# Fitting a nanobody to a MoaD/ThiS family protein

The nanobody described here covered a surface built mainly from β-strands on a MoaD/ThiS family protein from a Deltaproteobacteria bacterium. Leucine, valine and phenylalanine side chains lay there among polar and charged groups, with loops completing the site.

Target sequence: MSIRVRFLSAFQDLTEGRKVFTVEGDRVLSALQDLEGQVPGLREKLRLSEGTIHPAYHLFLLRKGRQLLCQDLHQALEDGDELVITPVISGG

Starting nanobody: QVQLVESGGGLVQPRGSLRLSCAASGFTSPIYLMSWYRQAPGKEREMVSTIFINYDYTNYSDSVKGRFTISRDNAKNTVYLHMNSLKPEDTAVYYCNALTRRGNPWGQGTQVTVSS

A model of the two together, with the target as the first chain:
Amino acid sequence: MSIRVRFLSAFQDLTEGRKVFTVEGDRVLSALQDLEGQVPGLREKLRLSEGTIHPAYHLFLLRKGRQLLCQDLHQALEDGDELVITPVISGG
Amino acid sequence: QVQLVESGGGLVQPRGSLRLSCAASGFTSPIYLMSWYRQAPGKEREMVSTIFINYDYTNYSDSVKGRFTISRDNAKNTVYLHMNSLKPEDTAVYYCNALTRRGNPWGQGTQVTVSS
Repeated sequence: MSIRVRFLSAFQDLTEGRKVFTVEGDRVLSALQDLEGQVPGLREKLRLSEGTIHPAYHLFLLRKGRQLLCQDLHQALEDGDELVITPVISGG
Repeated sequence: QVQLVESGGGLVQPRGSLRLSCAASGFTSPIYLMSWYRQAPGKEREMVSTIFINYDYTNYSDSVKGRFTISRDNAKNTVYLHMNSLKPEDTAVYYCNALTRRGNPWGQGTQVTVSS
């Protein structure tokens, strides 16, 4: 299925300023893999390992019924889902 | 615990307007985003609008795009839902929700009734 992925204040150099991508995937991981195929260099910076997002970033899942901070990349996607990638804001 | 208090609901005529408010207090960790949801009797709860607290991004369900606007006042820890061109199908209890590191609390809800 087609999923929208949005970058907020992240990876502007790699995406050349483009903020929104349409990807194919039925799980978070497969959607990210498709995204990484569209954005050279993203895989190495976004993911620490196959199933782990680098701790410098948050991945949010926006869904009609709920929104959540994604921690499980095997999370299934539904029609109308949007993934949002942000930096972690280091706090005090 | 984060506490969310909604206000501004009421009875309104079709094509009328309302402004809902959701004030957040008691948080010990950052709030990442805040959302409005609604639930009509006999229906599932659905997202209406979402706003990120530290980024310039808002999201709307298709059913409210162009009619509703979400905004925030970070100094007051408050988000607003400006509802215009209201329709009877907008009748529901409207809930505020926050996503934080420690949890995903809900408000108690505020009733919006659009007369038919």

All structures and outcomes were computed, and none was confirmed by experiment. Numbering is sequential along each chain, rather than following an antibody scheme.

Initially, the binder's CDR2 loop covered the region around target Leu8, CDR1 and CDR3 met at target Phe60, and framework Met47 formed a backbone-to-backbone hydrogen bond with target Lys64. Each variant was made from the current lead, the best design up to that point, and its mutations were kept only if it replaced that lead.

## F52Y + N59R

Binder Phe52 rested against target Leu8, Phe60, Leu62 and Val84, while Asn59, also in CDR2, grazed target Leu62 and Glu82. Compared with the current lead, the binder carrying F52Y + N59R showed a large loss of predicted affinity. No reliable complex emerged. A hydroxyl may have been costly to bury in this hydrophobic patch, although the arginine could also have been responsible.

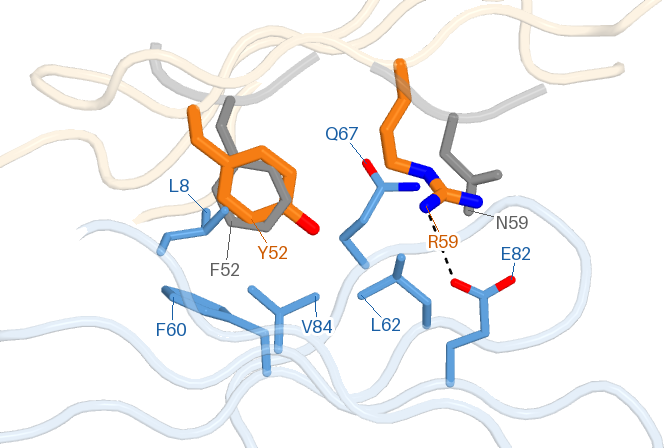
F52Y + N59R near target Leu8, Phe60, Leu62, Glu82 and Val84, with old side chains gray, new ones orange and target residues blue. Throughout, dashed lines are the polar contacts of just the one model drawn; the text follows the consensus of the predictions, so the two can differ.

## N54R + Y55F

In CDR2, Asn54 touched target Ile89. Its neighbor Tyr55 lay against target Leu8, Ser9, Thr86, Pro87 and Ile89, hydrogen-bonding to the Pro87 backbone. Relative to the current lead, N54R + Y55F made the modelled interaction stronger, and both mutations were carried forward.

Arg54 and Phe55 kept the same packing partners, but the hydrogen bond disappeared. That bond may not have repaid the cost of stripping water from the hydroxyl, or the longer arginine may have covered target Ile89 better.

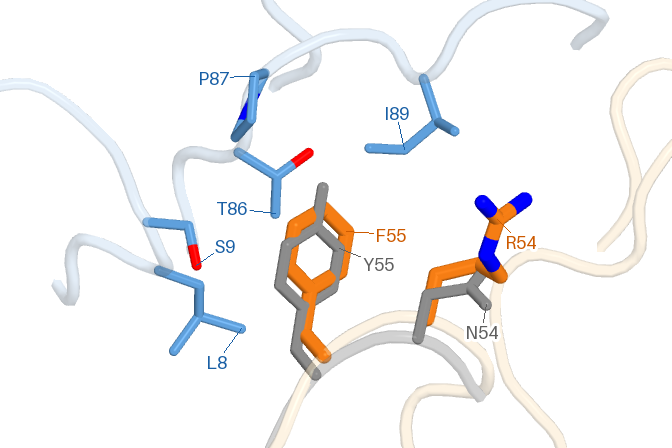
N54R + Y55F beside target Leu8, Ser9, Thr86, Pro87 and Ile89.

## L33A + F52W

Leu33 in CDR1 brushed target Phe60, Leu62 and Gln67, beside the hydrophobic patch under binder Phe52. In the L33A + F52W variant, predicted binding was weaker than in the current lead.

Trp52 retained the patch, whereas Ala33 only grazed target Gln67. Binder Pro30 gained contact with target Ile89, and binder Tyr32 gained hydrogen bonds to target His58 and the Ile89 backbone, but binder Tyr57 lost its hydrogen bond to target Glu82. The redistributed bulk may have shifted the loops unfavorably.

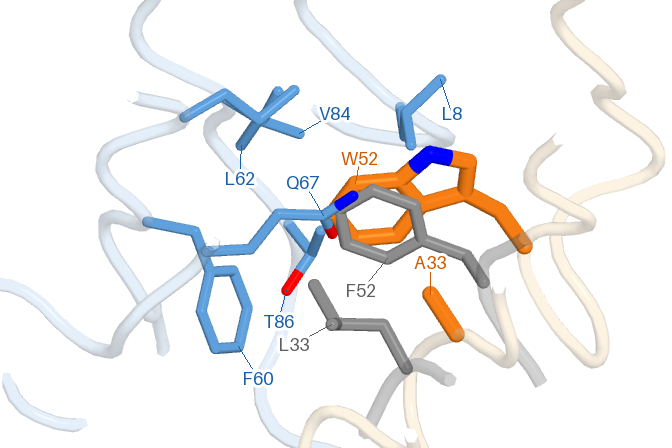
L33A + F52W with target Leu8, Phe60, Leu62, Gln67 and Val84.

## P30S + L33A

Pro30 in CDR1 lay against the target's terminal Gly92, and binder Leu33 made only glancing contacts. Against the current lead, P30S + L33A brought a large drop in computed affinity. The binder could not be placed with confidence. Both mutations could have loosened CDR1, but their effects were not separable.

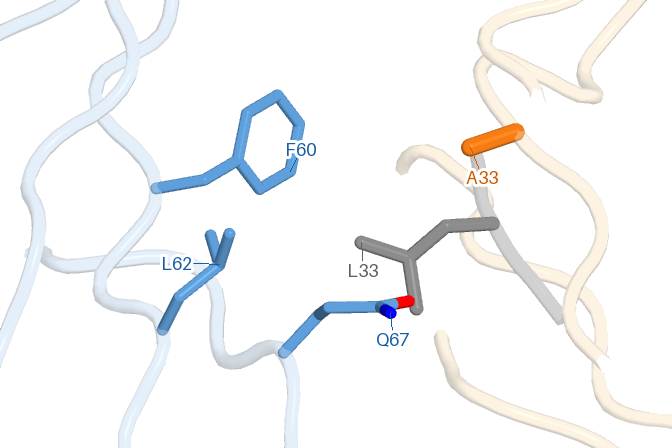
L33A beside target Phe60, Leu62 and Gln67.

## F55L + L99H

Binder Phe55 bridged target Leu8 and Pro87, while Leu99 in CDR3 contacted target Phe60 and Leu68. F55L + L99H made the predicted interaction far weaker than the current lead's. No dependable arrangement was found. Losing a flat ring at one site and adding polarity at another plausibly eroded hydrophobic packing.

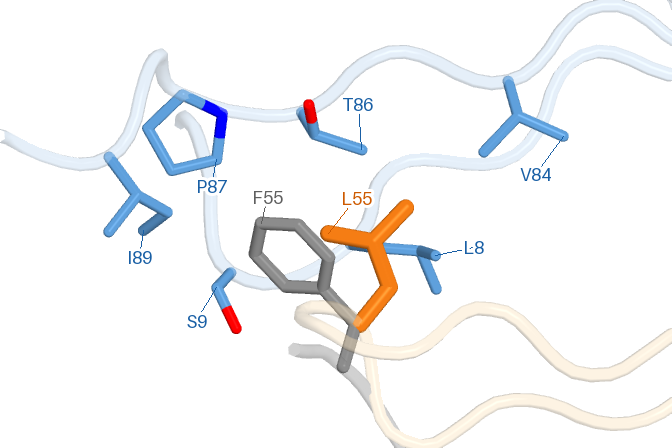
F55L, overlaid on the earlier design's pose, with target Leu8, Ser9, Thr86, Pro87 and Ile89.

## F52V + N104H

Binder Phe52 covered the hydrophobic patch, whereas Asn104 in CDR3 scarcely reached target Gln67. In this variant, modelled binding was much weaker than in the current lead. The geometry was uncertain, but valine may have been too short to span the patch.

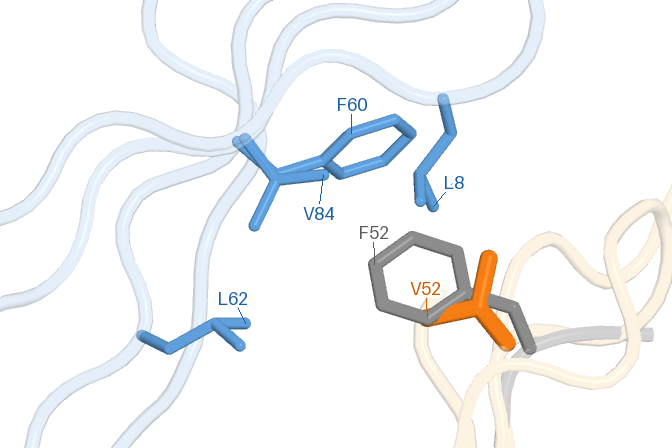
F52V, overlaid on the earlier design's pose, with target Leu8, Phe60, Leu62 and Val84.

## Y32L + S35R

In CDR1, Tyr32 leaned on target His58, Phe60 and Leu69, and Ser35 hydrogen-bonded to target Gln67. Compared with the current lead, the binder carrying Y32L + S35R lost much of its predicted affinity. Its position was unresolved. Leucine may have sacrificed aromatic packing, or arginine may have crowded a space suited to serine.

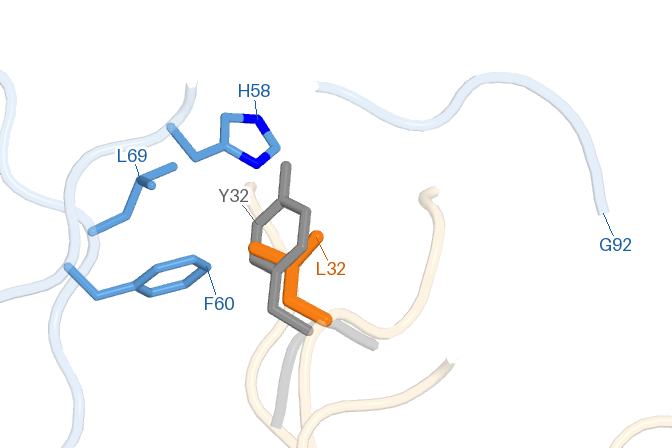
Y32L near target His58, Phe60, Leu69 and Gly92.

## F55M + N104H

Binder Phe55 touched target Leu8, Ser9, Thr86, Pro87 and Ile89, and binder Asn104 skimmed target Gln67. Relative to the current lead, F55M + N104H made the computed interaction far weaker. Met55 lost contact with target Ser9, while His104 gained a hydrogen bond to the target's Gln67 backbone. Flexible methionine may have replaced the ring poorly, though a penalty from histidine could not be excluded.

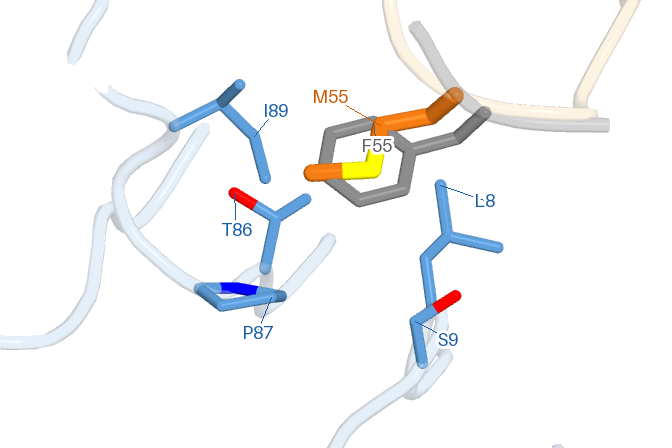
F55M against target Leu8, Ser9, Thr86, Pro87 and Ile89.

## F55Y + N104S

This pair restored the binder's hydroxyl near target Pro87 and shortened the side chain grazing target Gln67. In the resulting variant, predicted binding was weaker than in the current lead.

Tyr55 regained its backbone hydrogen bond, and Ser104 remained peripheral. Framework Tyr37 and Glu46 also picked up contacts with target Arg66 and Lys64, respectively. These gains did not explain the decline, which was consistent with a preference for phenylalanine at position 55 without isolating it.

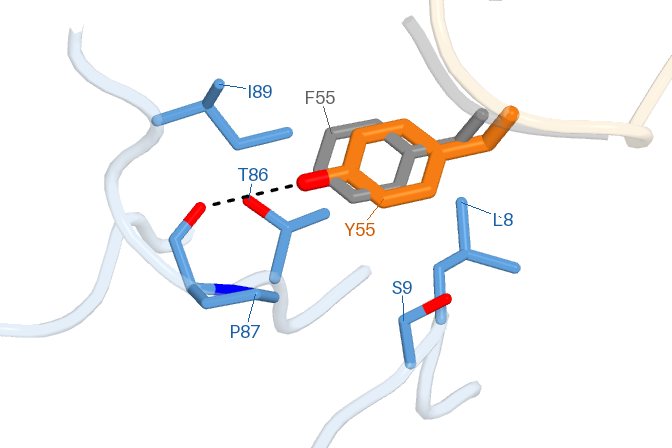
F55Y against target Leu8, Ser9, Thr86, Pro87 and Ile89.

## L33W + Y57F

Binder Leu33 lightly touched target Phe60, Leu62 and Gln67. Tyr57 in CDR2 lay against target Arg6 and Leu8 and hydrogen-bonded to Arg6 and Glu82. The binder carrying L33W + Y57F showed far lower expected affinity than the current lead. No trustworthy complex resulted. Phenylalanine cannot form those hydrogen bonds, and tryptophan may have added crowding.

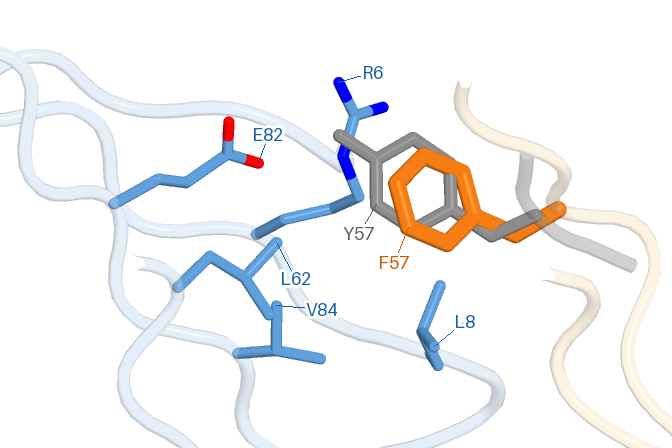
Y57F near target Arg6, Leu8 and Glu82.

## P30A + Y57N

Binder Pro30 met target Gly92, while binder Tyr57 linked target Arg6 and Glu82. P30A + Y57N greatly weakened the modelled interaction relative to the current lead. New contacts could not be assigned. Although polar, asparagine probably lacked the reach and packing surface of tyrosine.

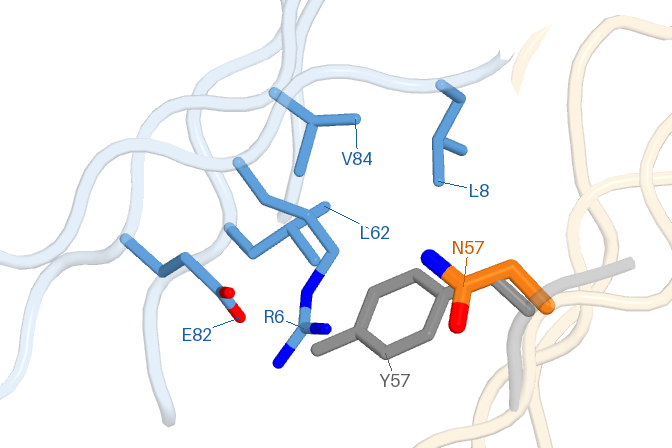
Y57N, overlaid on the earlier design's pose, with target Arg6, Leu8 and Glu82.

## L33I + S35L

Binder Leu33 and Ser35 both met target Gln67, the first faintly and the second through a hydrogen bond. In the L33I + S35L variant, predicted binding was far weaker than in the current lead.

Both new side chains packed against Gln67, Ile33 also engaged target Phe60, and framework Tyr37 hydrogen-bonded to the target's Gly65 backbone. The serine's bond was gone, however. Covering a polar amide while removing its partner may have outweighed the added contacts.

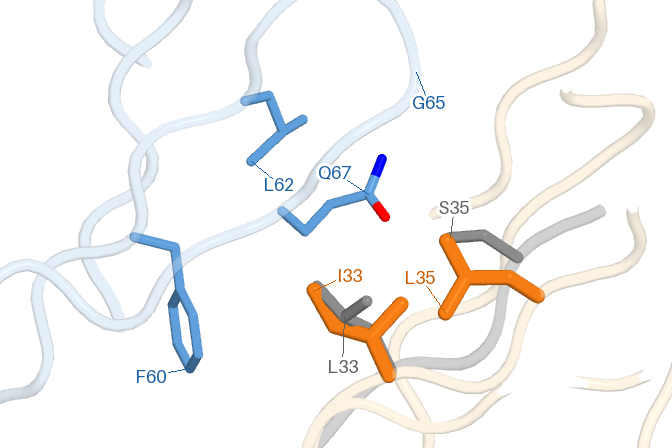
L33I + S35L with target Phe60, Leu62, Gly65 and Gln67.

## L33P + N104T

Binder Leu33 and Asn104 made only marginal contacts, both including target Gln67. Compared with the current lead, L33P + N104T produced a large loss of computed affinity. The binding mode was uncertain. Such light contacts hardly explained the loss, but proline may have distorted the binder's backbone.

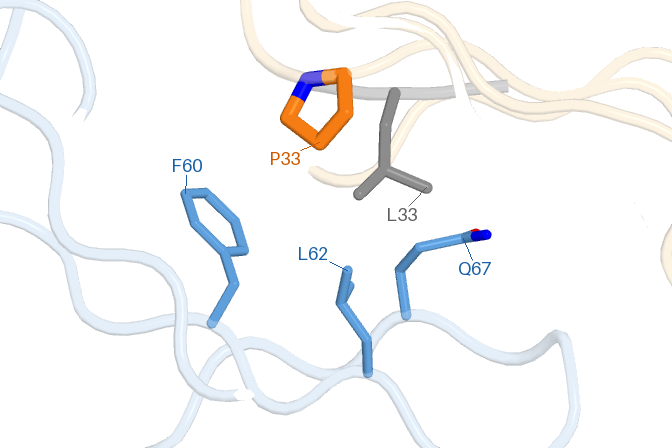
L33P beside target Phe60, Leu62 and Gln67.

## P30I + Y57I

Binder Pro30 rested on target Gly92, and binder Tyr57 engaged target Arg6, Leu8 and Glu82. Replacing both with isoleucine made the predicted interaction much weaker than the current lead's. No convincing placement emerged. Loss of the tyrosine's hydrogen bonds was again a plausible cause.

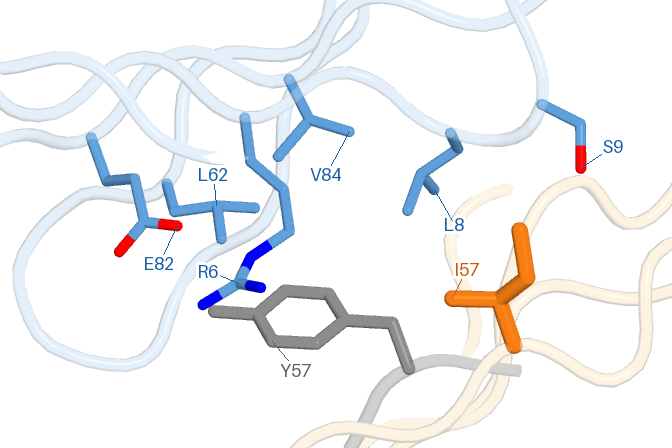
Y57I near target Arg6, Leu8 and Glu82.

## P30N + Y32W

In CDR1, Pro30 contacted target Gly92, and Tyr32 covered target His58, Phe60 and Leu69. In the P30N + Y32W variant, modelled binding was stronger than in the current lead, and both mutations were kept.

Asn30 made no persistent target contact, while Trp32 retained the tyrosine's partners. The broader indole ring may have covered them more fully, though asparagine could have helped through loop shape. The proline's contact thus appeared dispensable, at least alongside Trp32.

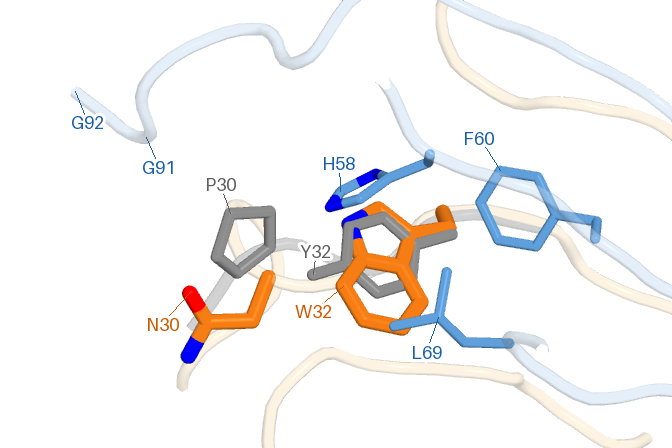
P30N + Y32W with target His58, Phe60, Leu69, Gly91 and Gly92.

## T50Q + N59F

In CDR2, Thr50 packed against and hydrogen-bonded to target Gln67, while Asn59 brushed target Leu62 and Glu82. Compared with the current lead, the binder carrying T50Q + N59F showed a steep fall in predicted affinity. Its contacts could not be established. Either larger side chain may have obstructed a close fit.

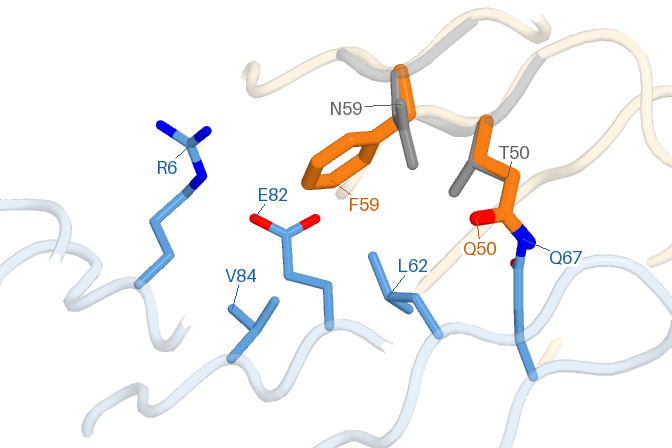
T50Q + N59F, overlaid on the earlier design's pose, with target Leu62, Gln67 and Glu82.

## P30N + Y32W + N54R + Y55F

The best design overall carried these four mutations. It had a confidently modelled interface and was predicted to bind more strongly than the starting nanobody.

Final sequence: QVQLVESGGGLVQPRGSLRLSCAASGFTSNIWLMSWYRQAPGKEREMVSTIFIRFDYTNYSDSVKGRFTISRDNAKNTVYLHMNSLKPEDTAVYYCNALTRRGNPWGQGTQVTVSS

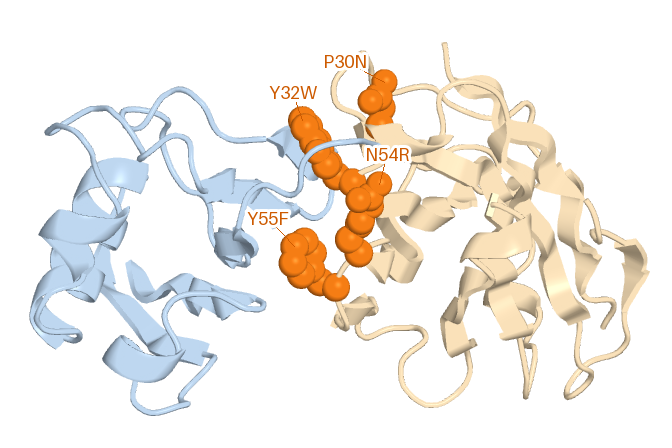
The final complex, with the target pale blue, the binder pale orange and side chains differing from the start as orange spheres.

## What the target wants from a binder

The predictions favored aromatic coverage of the hydrophobic surface: binder Trp32 over target His58, Phe60 and Leu69, binder Phe52 over target Leu8, Phe60, Leu62 and Val84, and binder Phe55 between target Leu8 and Pro87. Binder Arg54 and Leu99 added packing on target Ile89 and Leu68, respectively.

At polar sites they favored matched partners: binder Tyr57 for target Arg6 and Glu82, and small hydroxyl-bearing Ser35 and Thr50 for target Gln67. Framework Met47 kept its backbone bond to target Lys64.

The predictions disfavored variants that replaced binder Leu33, Phe52 or Tyr57, removed the ring at 55, or enlarged the side chains facing target Gln67. Extra contacts alone did not ensure improvement. Because every variant carried two mutations, these preferences for individual positions remain inferences.